The surface this binder covers belongs to a cold-shock protein from Alphaproteobacteria. It is a sheet face where aromatic residues lie open, ringed by loops and a short helix that carry many charges, most of them positive. Cold-shock proteins are known for binding single-stranded nucleic acids, largely through exposed aromatics like these. The binder is a nanobody, numbered here straight along the chain rather than by an antibody scheme. Everything that follows, structures and binding changes alike, is calculated by a model; none of it is measured.

The target reads: MALGTVKWFSTTKGYGFIRPDEGARDIFVHITALRRSGLAGLVEGERVEFELTQDSEGKASATSLRLLASAPQDKGAPDPSGD
The starting nanobody reads: QVQLQESGGGLVAAGGSLRLSCAASGNLSNVLLMGWYRQAPGKERELVASIAFNGDIYYADSVKGRFTISRDNAKNTVYLAMASLKPEDTAVYYCAAVVDTNYDDDGYDIETDDYWGQGTQVTVSS

Predicted starting complex, target first:
Amino acid sequence: MALGTVKWFSTTKGYGFIRPDEGARDIFVHITALRRSGLAGLVEGERVEFELTQDSEGKASATSLRLLASAPQDKGAPDPSGD
Amino acid sequence: QVQLQESGGGLVAAGGSLRLSCAASGNLSNVLLMGWYRQAPGKERELVASIAFNGDIYYADSVKGRFTISRDNAKNTVYLAMASLKPEDTAVYYCAAVVDTNYDDDGYDIETDDYWGQGTQVTVSS
């Protein structure tokens, strides 16, 4: 489970990137991860919770995305609180 | 540093089939996604199908059930099998690859390069 901020996403290109709160690299997100999470798209600056998934070569992508309820970024809440 | 060579376009009667191929060469170790896009006259380029490095596949609703994207990693080639073609499928089809350009300044921002093929015309006559 990780938290981050949408860097950008393009429905025209079918992919985008999330900047994680911790770690060094932006995280790839494919449109199928959005569809499986019930999302039609992502908007730059949106706060998201996601899982990091790595393939056999170590390439990481975001899955299991959930938009955060516009909470200020200074909340270190341990539970994303989905309700 | 990625080159894409498309083939398989042409003229076909409605109801027919075509198979597009996109052979990739160059440094392919950091390809994040390959896909097929199309642009009809007077319309914006639209995503038709894509396959990500983790194997996830997307199809636009307009082609789902008729088009199949696949990848042959041994040949570094992505295919688009198109069946039950309709006149509205007429467009220039572009292969694209998205490559992670290894930004090694301690990695704060990933940068990507988008590589595009030259486009291949698909024309479906009624």
């Amino acid at each position: 489970m990780a938290l981050g901020t949408v860097k950008w996403f393009s429905t025209t290109k079918g992919y985008g990137f999330i900047r994680p709160d911790e770690g060094a690299r932006d995280i790839f997100v494919h449109i199928t991860a959005l569809r499986r999470s019930g999302l039609a798209g992502l908007v730059e600056g949106e706060r998201v919770e996601f899982e990091l998934t790595q393939d056999s070569e170590g390439k990481a992508s975001a899955t299991s995305l959930r938009l955060l309820a516009s909470a200020p970024q200074d909340k270190g809440a341990p539970d994303p609180s989905g309700d | 540093q990625v080159q894409l060579q498309e083939s398989g376009g042409g003229l076909v009667a409605a109801g027919g089939s075509l198979r597009l191929s996109c052979a990739a060469s160059g440094n392919l170790s950091n390809v994040l996604l390959m896909g097929w896009y199309r642009q009809a006259p007077g319309k914006e380029r639209e995503l038709v199908a894509s396959i990500a490095f983790n194997g996830d596949i997307y199809y636009a609703d307009s082609v789902k059930g008729r088009f199949t994207i696949s990848r042959d990693n041994a040949k570094n080639t992505v295919y688009l099998a198109m069946a039950s073609l309709k006149p509205e499928d007429t467009a220039v089809y572009y292969c694209a690859a998205v490559v992670d350009t290894n930004y090694d300044d301690d990695g704060y921002d990933i940068e990507t390069d988008d590589y595009w093929g030259q486009g291949t015309q698909v024309t479906v006559s009624s």

Let's look at how the starting design is modelled to sit. In CDR1, L32 packs on the target's F17 and F28, and L33 on its Y15, F28 and H30. In CDR2, F53 covers F28, D55, K59 and S61, while D56 pairs with the positive R36. In CDR3, I110 packs on F17, and D114 forms a salt bridge with K13. So we have a greasy centre with charged edges. Now we change it.

The first mutant carries F53L, I57Y and N102Y, and it is a poorer predicted binder than the parent sequence, which stays. F53 is the broad CDR2 contact; I57 and N102 only graze the target. The model doesn't settle on a placement for the new side chains. Leucine is smaller than phenylalanine and has no ring, which may cost cover at 53, but the three substitutions can't be separated.

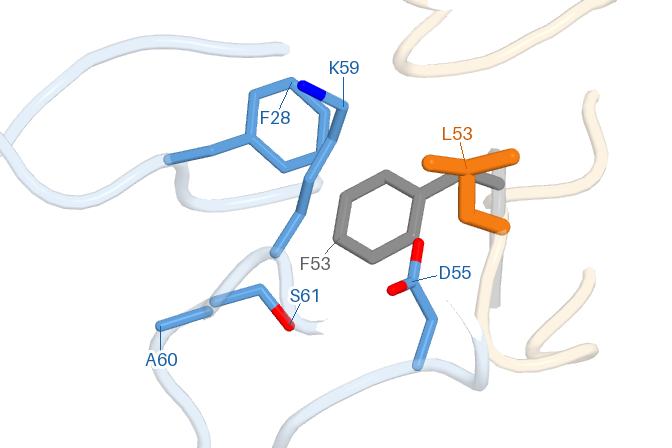
F53L beside target residues F28, D55, K59, A60 and S61, with the old side chain in gray, the new one in orange and the target in blue. Each close-up shows one of several predicted models, with close polar atoms joined by dashes; some don't hold up in repeat predictions, and the text doesn't count them.

Next comes L28I, at the start of CDR1. Predicted binding is essentially unchanged, and the parent sequence stays. Neither side chain has a steady contact with the target, and the two are alike in size and greasiness, so a quiet result is no surprise.

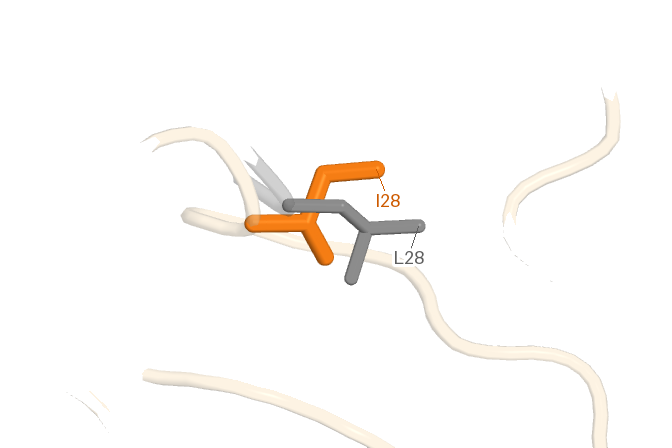
L28I in CDR1, with no target residue close enough to be drawn.

The third mutant combines L32K, A52E and D109P. It is predicted to diminish binding severely, so we keep the parent. L32 sits against the target's F17 and F28, A52 against H30, and D109 near the like-charged D26. The new contacts can't be read with confidence. A plausible reason is that lysine brings a charge to a spot lined by two phenylalanines, though the other two changes may share the blame.

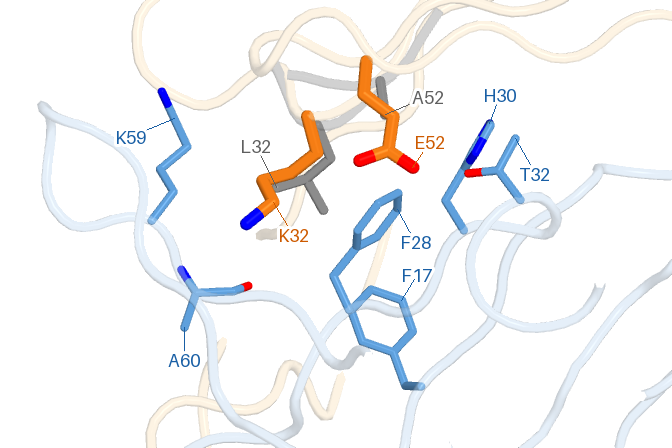
L32K and A52E laid onto the earlier design's pose, near target residues F17, F28, H30, T32, K59 and A60.

Now L33F together with F53R. This pair is expected to hurt binding, and the parent sequence is retained. Both positions lie on the greasy patch: L33 touches the target's Y15, F28 and H30, and F53 shares F28. The modelled pose is too uncertain to show what replaces those contacts. Arginine does put a positive charge near the target's K59, which may be unwelcome.

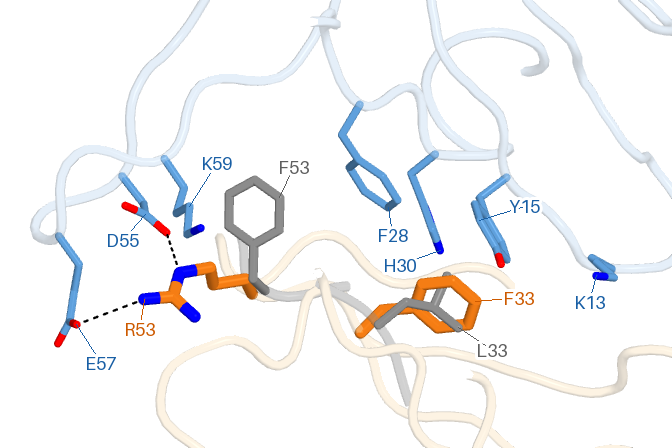
L33F and F53R near target residues K13, Y15, F28, H30, D55, E57 and K59.

Y108T, in CDR3, stands alone, and it leaves predicted binding about where it was. The parent carries on. Y108 holds the target's A24 through a backbone-to-backbone hydrogen bond, and that bond is gone in the mutant. The contacts don't explain why its loss costs so little; perhaps it contributes little in this pose.

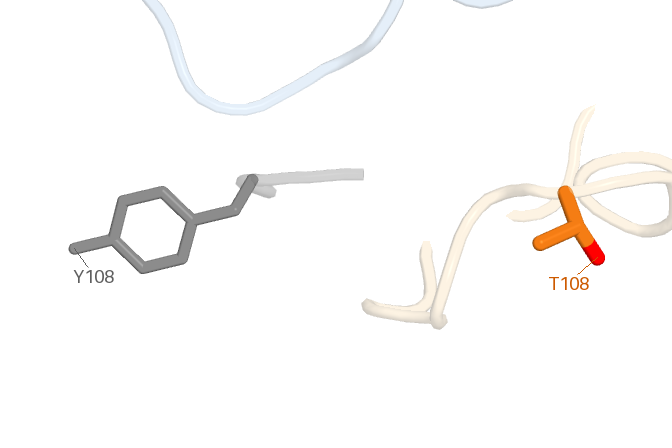
Y108T, with the old binder laid onto the new pose and no target residue close enough to be drawn.

The next mutant has L33Y, D56S and I57Y, and its predicted binding is reduced; the parent sequence stays. D56 is the notable residue here, since it hydrogen-bonds to the target's T32 and forms a salt bridge with R36. Serine has no charge to offer that arginine, a likely loss. But L33 changes too, and the new arrangement is not modelled with confidence.

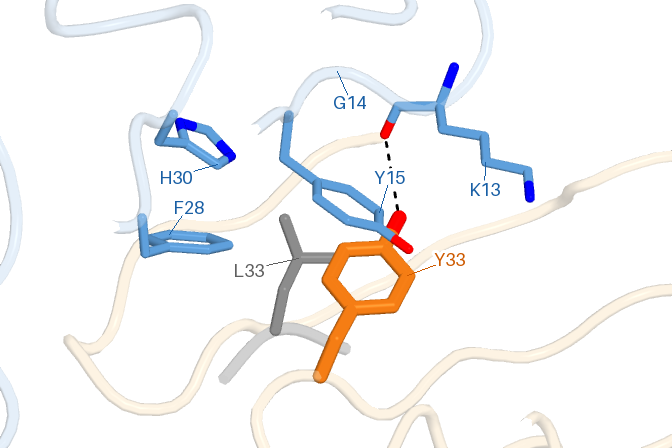
L33Y near target residues K13, G14, Y15, F28 and H30.

A52N, Y58T and T112Y come together next, and the mutant is a poorer predicted binder, so nothing is carried forward. In the parent, A52 packs on the target's H30, Y58 on I31, and T112 on F17. The model gives no dependable view of the replacements. Threonine is smaller than tyrosine and lacks its ring, so contact with I31 may suffer, but that is only one of three candidates.

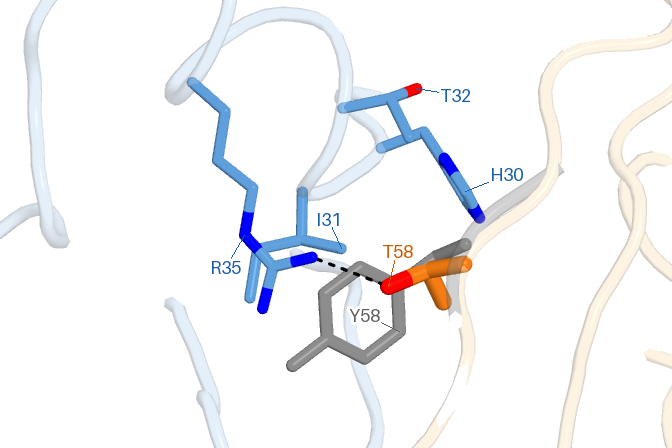
Y58T near target residues H30, I31, T32 and R35.

With N30D, L32E and N54G, binding is predicted to fall a long way, and again the parent remains. N30 and N54 make only glancing contact, with the target's K59 and S61. L32 is the one packed on F17 and F28, and glutamate there would set a negative charge against aromatic rings. That makes it the likeliest culprit, though not a proven one, as the new pose is unclear.

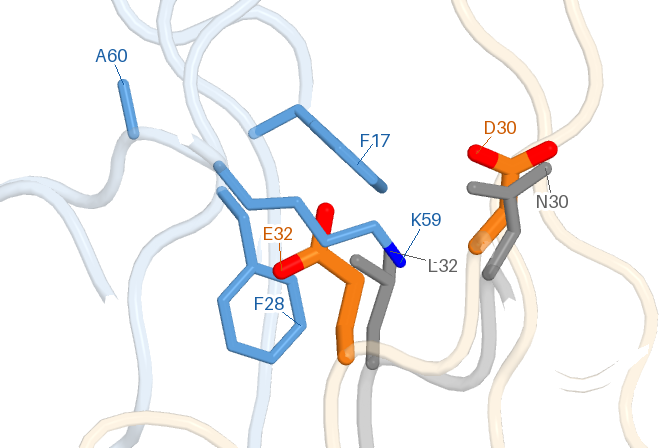
N30D and L32E near target residues F17, F28, K59 and A60.

V31L is a single substitution in CDR1, and it is predicted to boost binding. It becomes the new parent sequence. V31 merely brushes the target's K59, whereas L31 hydrogen-bonds to K59 through its backbone. Since that bond isn't made by the side chain, the larger leucine may help only indirectly, by favouring a slightly different loop position.

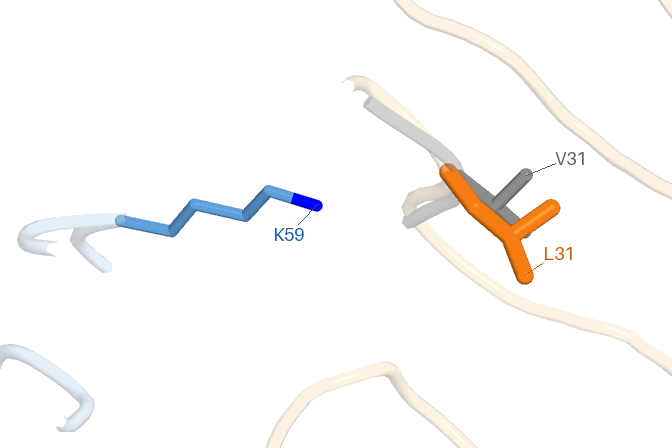
V31L beside target residue K59.

D114W, late in CDR3, is expected to hurt, and the parent sequence holds. D114 has a salt bridge with the target's K13 and a hydrogen bond to Y15. Tryptophan packs on both residues but keeps neither polar link. With only this position changed, the inference is fairly clean: near a lysine, a ring doesn't make up for a lost negative charge.

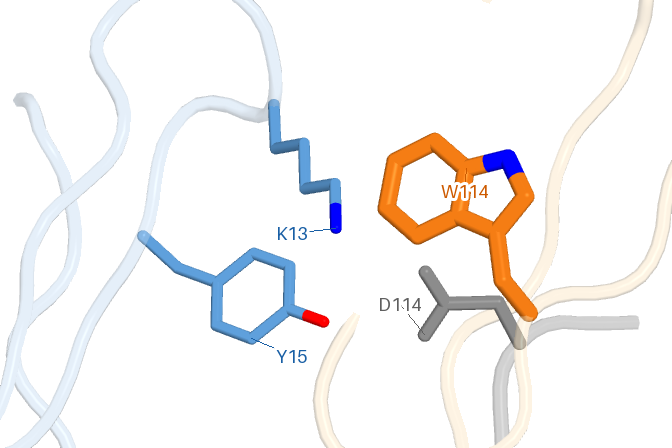
D114W beside target residues K13 and Y15.

S29T and L32G arrive together, and the predicted loss is large; the parent stays. S29 hydrogen-bonds to the target's K59 through its backbone, and L32 covers F17 and F28. The mutant's contacts are not reliably placed. Glycine has no side chain to cover those phenylalanines, which probably matters, although S29T can't be cleared.

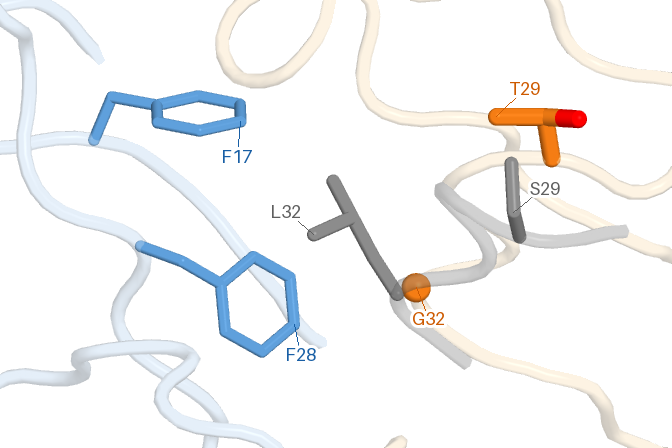
S29T and L32G near target residues F17 and F28.

The next mutant carries Y58F, I110V and D114E. It is a better predicted binder, and all three substitutions go into the new parent sequence. F58 still packs on the target's I31 and now reaches R35. V110 keeps F17 and D26 and adds R25, but its backbone bond to K7 drops out. E114 keeps the salt bridge with K13 and the bond to Y15, and also packs on K13. Glutamate's extra length, with its charge intact, may help, but the gain belongs to the trio.

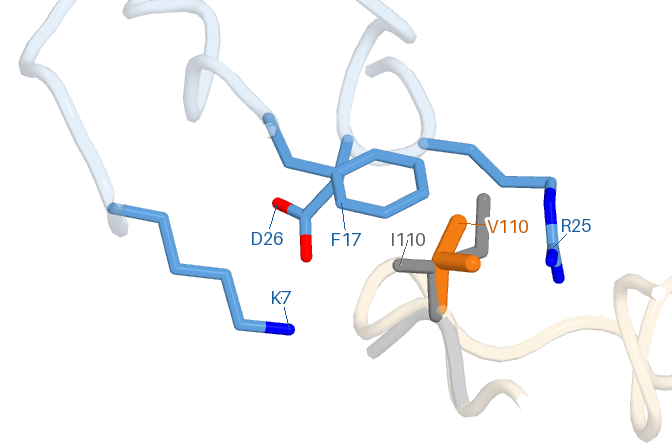
I110V near target residues K7, F17, R25 and D26.

D106G and G107S sit side by side in CDR3, and this mutant's predicted binding is improved, so both are carried forward. The direct contacts hardly move: residue 106 has none before or after, and residue 107 keeps its backbone hydrogen bond to the target's R25. Nearby, Y103 now packs on R25. Perhaps the loop settles differently, but the contacts don't say which substitution matters.

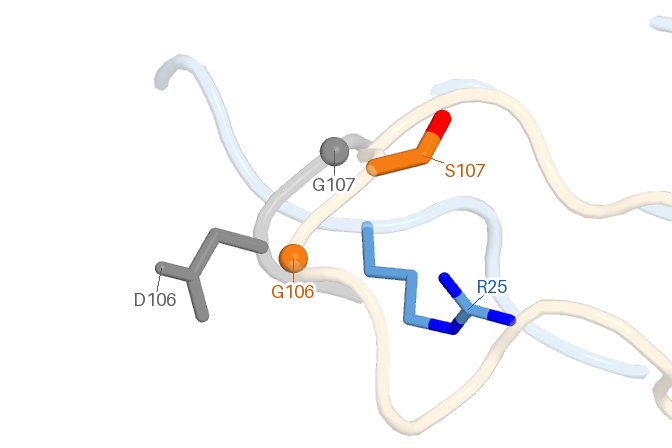
D106G and G107S near target residue R25.

Then Y103I, D109T and T112V. This mutant is predicted to diminish binding, and the parent sequence stays. In this parent, D109 bridges to the target's K7 and R19, even with D26 close by. Threonine keeps only a hydrogen bond to R19, so lost charge pairing is a reasonable suspect. I103 touches R25 more weakly than tyrosine does, while V112 still packs on F17.

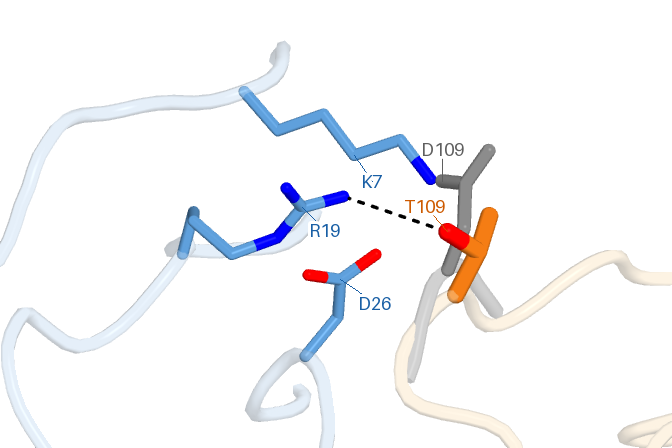
D109T near target residues K7, R19 and D26.

N102I is a lone substitution in CDR3, and it makes a poorer predicted binder; the parent remains. N102 hydrogen-bonds to the target's R25 through both backbone and side chain. Isoleucine packs on R25 instead, and its side chain can't hydrogen-bond at all. Neighbouring contacts from Y103 and S107 to R25 disappear as well, which fits a disturbed loop.

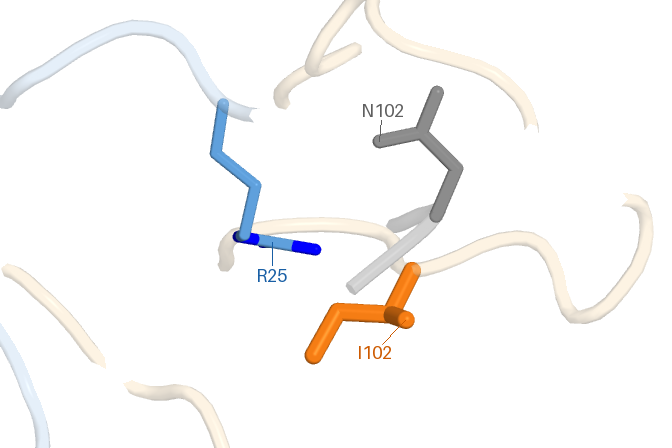
N102I beside target residue R25.

S29G, L33F and I57M together reduce predicted binding, and the parent sequence is kept. F33 packs on the target's Y15 and F28 just as L33 does, residue 29 has no steady contact either way, and M57 only grazes T32. Y103 loses its packing on R25. None of this clearly explains the drop, or says which substitution causes it.

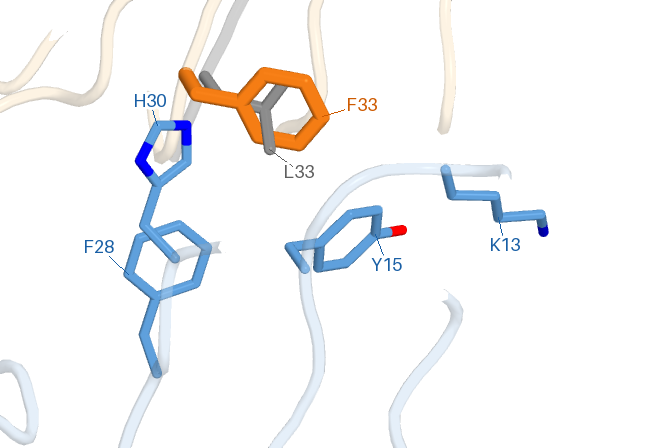
L33F near target residues K13, Y15, F28 and H30.

F58L, V98I and Y108F make up the next mutant, and it is expected to bind less well, so the parent stands. L58 keeps the target's I31 but lets go of R35. I98 still packs on Y15. F108 packs as before, yet without tyrosine's hydroxyl it loses the side-chain hydrogen bond to the backbone of G23. Y37's contacts with K13 vanish too, so the loss can't be pinned on one change.

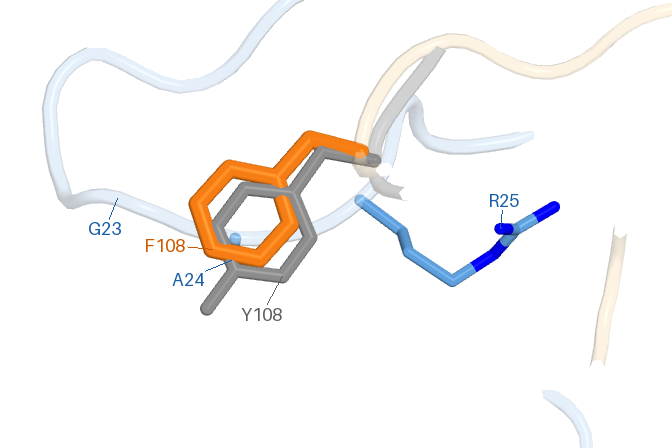
Y108F near target residues G23, A24 and R25.

Finally Y103I, this time by itself. Predicted binding is about the same, and the parent sequence stays. Both side chains pack on the target's R25, so a greasy isoleucine seems an adequate stand-in for tyrosine. It also suggests that the earlier loss with Y103I, D109T and T112V owes more to its companions.

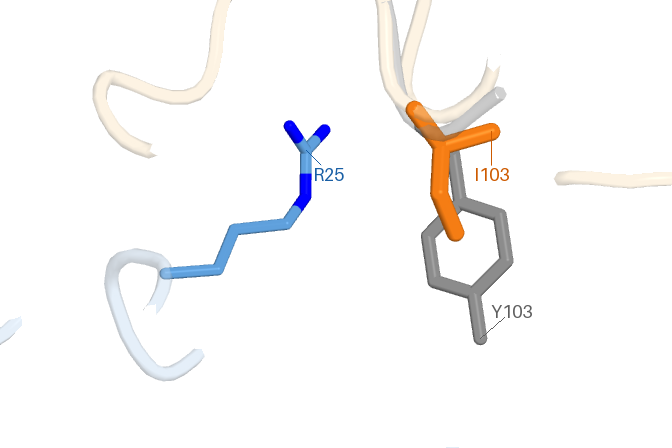
Y103I beside target residue R25.

So the overall best is the parent we end with, carrying V31L, Y58F, D106G, G107S, I110V and D114E, and it is predicted to bind far better than the starting design.

The final nanobody reads: QVQLQESGGGLVAAGGSLRLSCAASGNLSNLLLMGWYRQAPGKERELVASIAFNGDIFYADSVKGRFTISRDNAKNTVYLAMASLKPEDTAVYYCAAVVDTNYDDGSYDVETDEYWGQGTQVTVSS

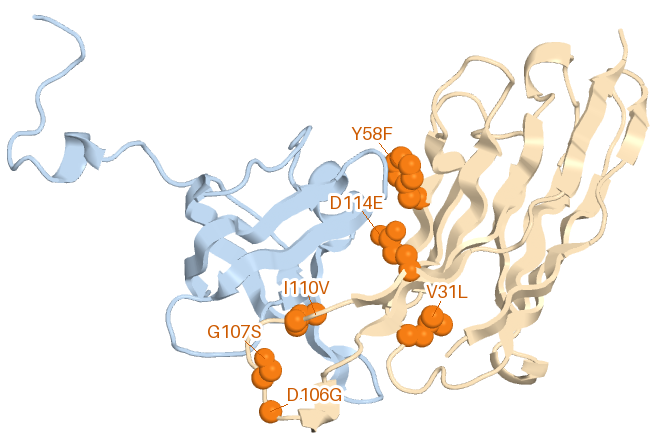
The whole final complex, with the target in pale blue, the binder in pale orange and the side chains that differ from the start as orange spheres.

What does this target want from a binder? The predictions favor a greasy centre. Leucine at 32 covers the target's F17 and F28, and lysine, glutamate and glycine there all come with large predicted losses, though never alone. Leucine at 33 and phenylalanine at 53 look worth keeping too, as every mutant that changes them scores worse, again always in company. At 58, an aromatic ring over I31 and R35 looks best; threonine and leucine appear only in poorer mutants.

Around that centre, the predictions favor negative charge facing the target's positive residues. Position 114 wants an acid for K13: tryptophan fails there alone, while glutamate belongs to an improved trio. D56 facing R36 and D109 facing K7 and R19 probably deserve the same respect, with less certainty. At 102, asparagine's hydrogen bonding to R25 is worth protecting, since isoleucine alone hurts. Position 103 is more forgiving, and leucine at 31 is a gain by itself.

What to avoid, then, is charge against the phenylalanines, lost bulk at the centre, and lost acids at the rim.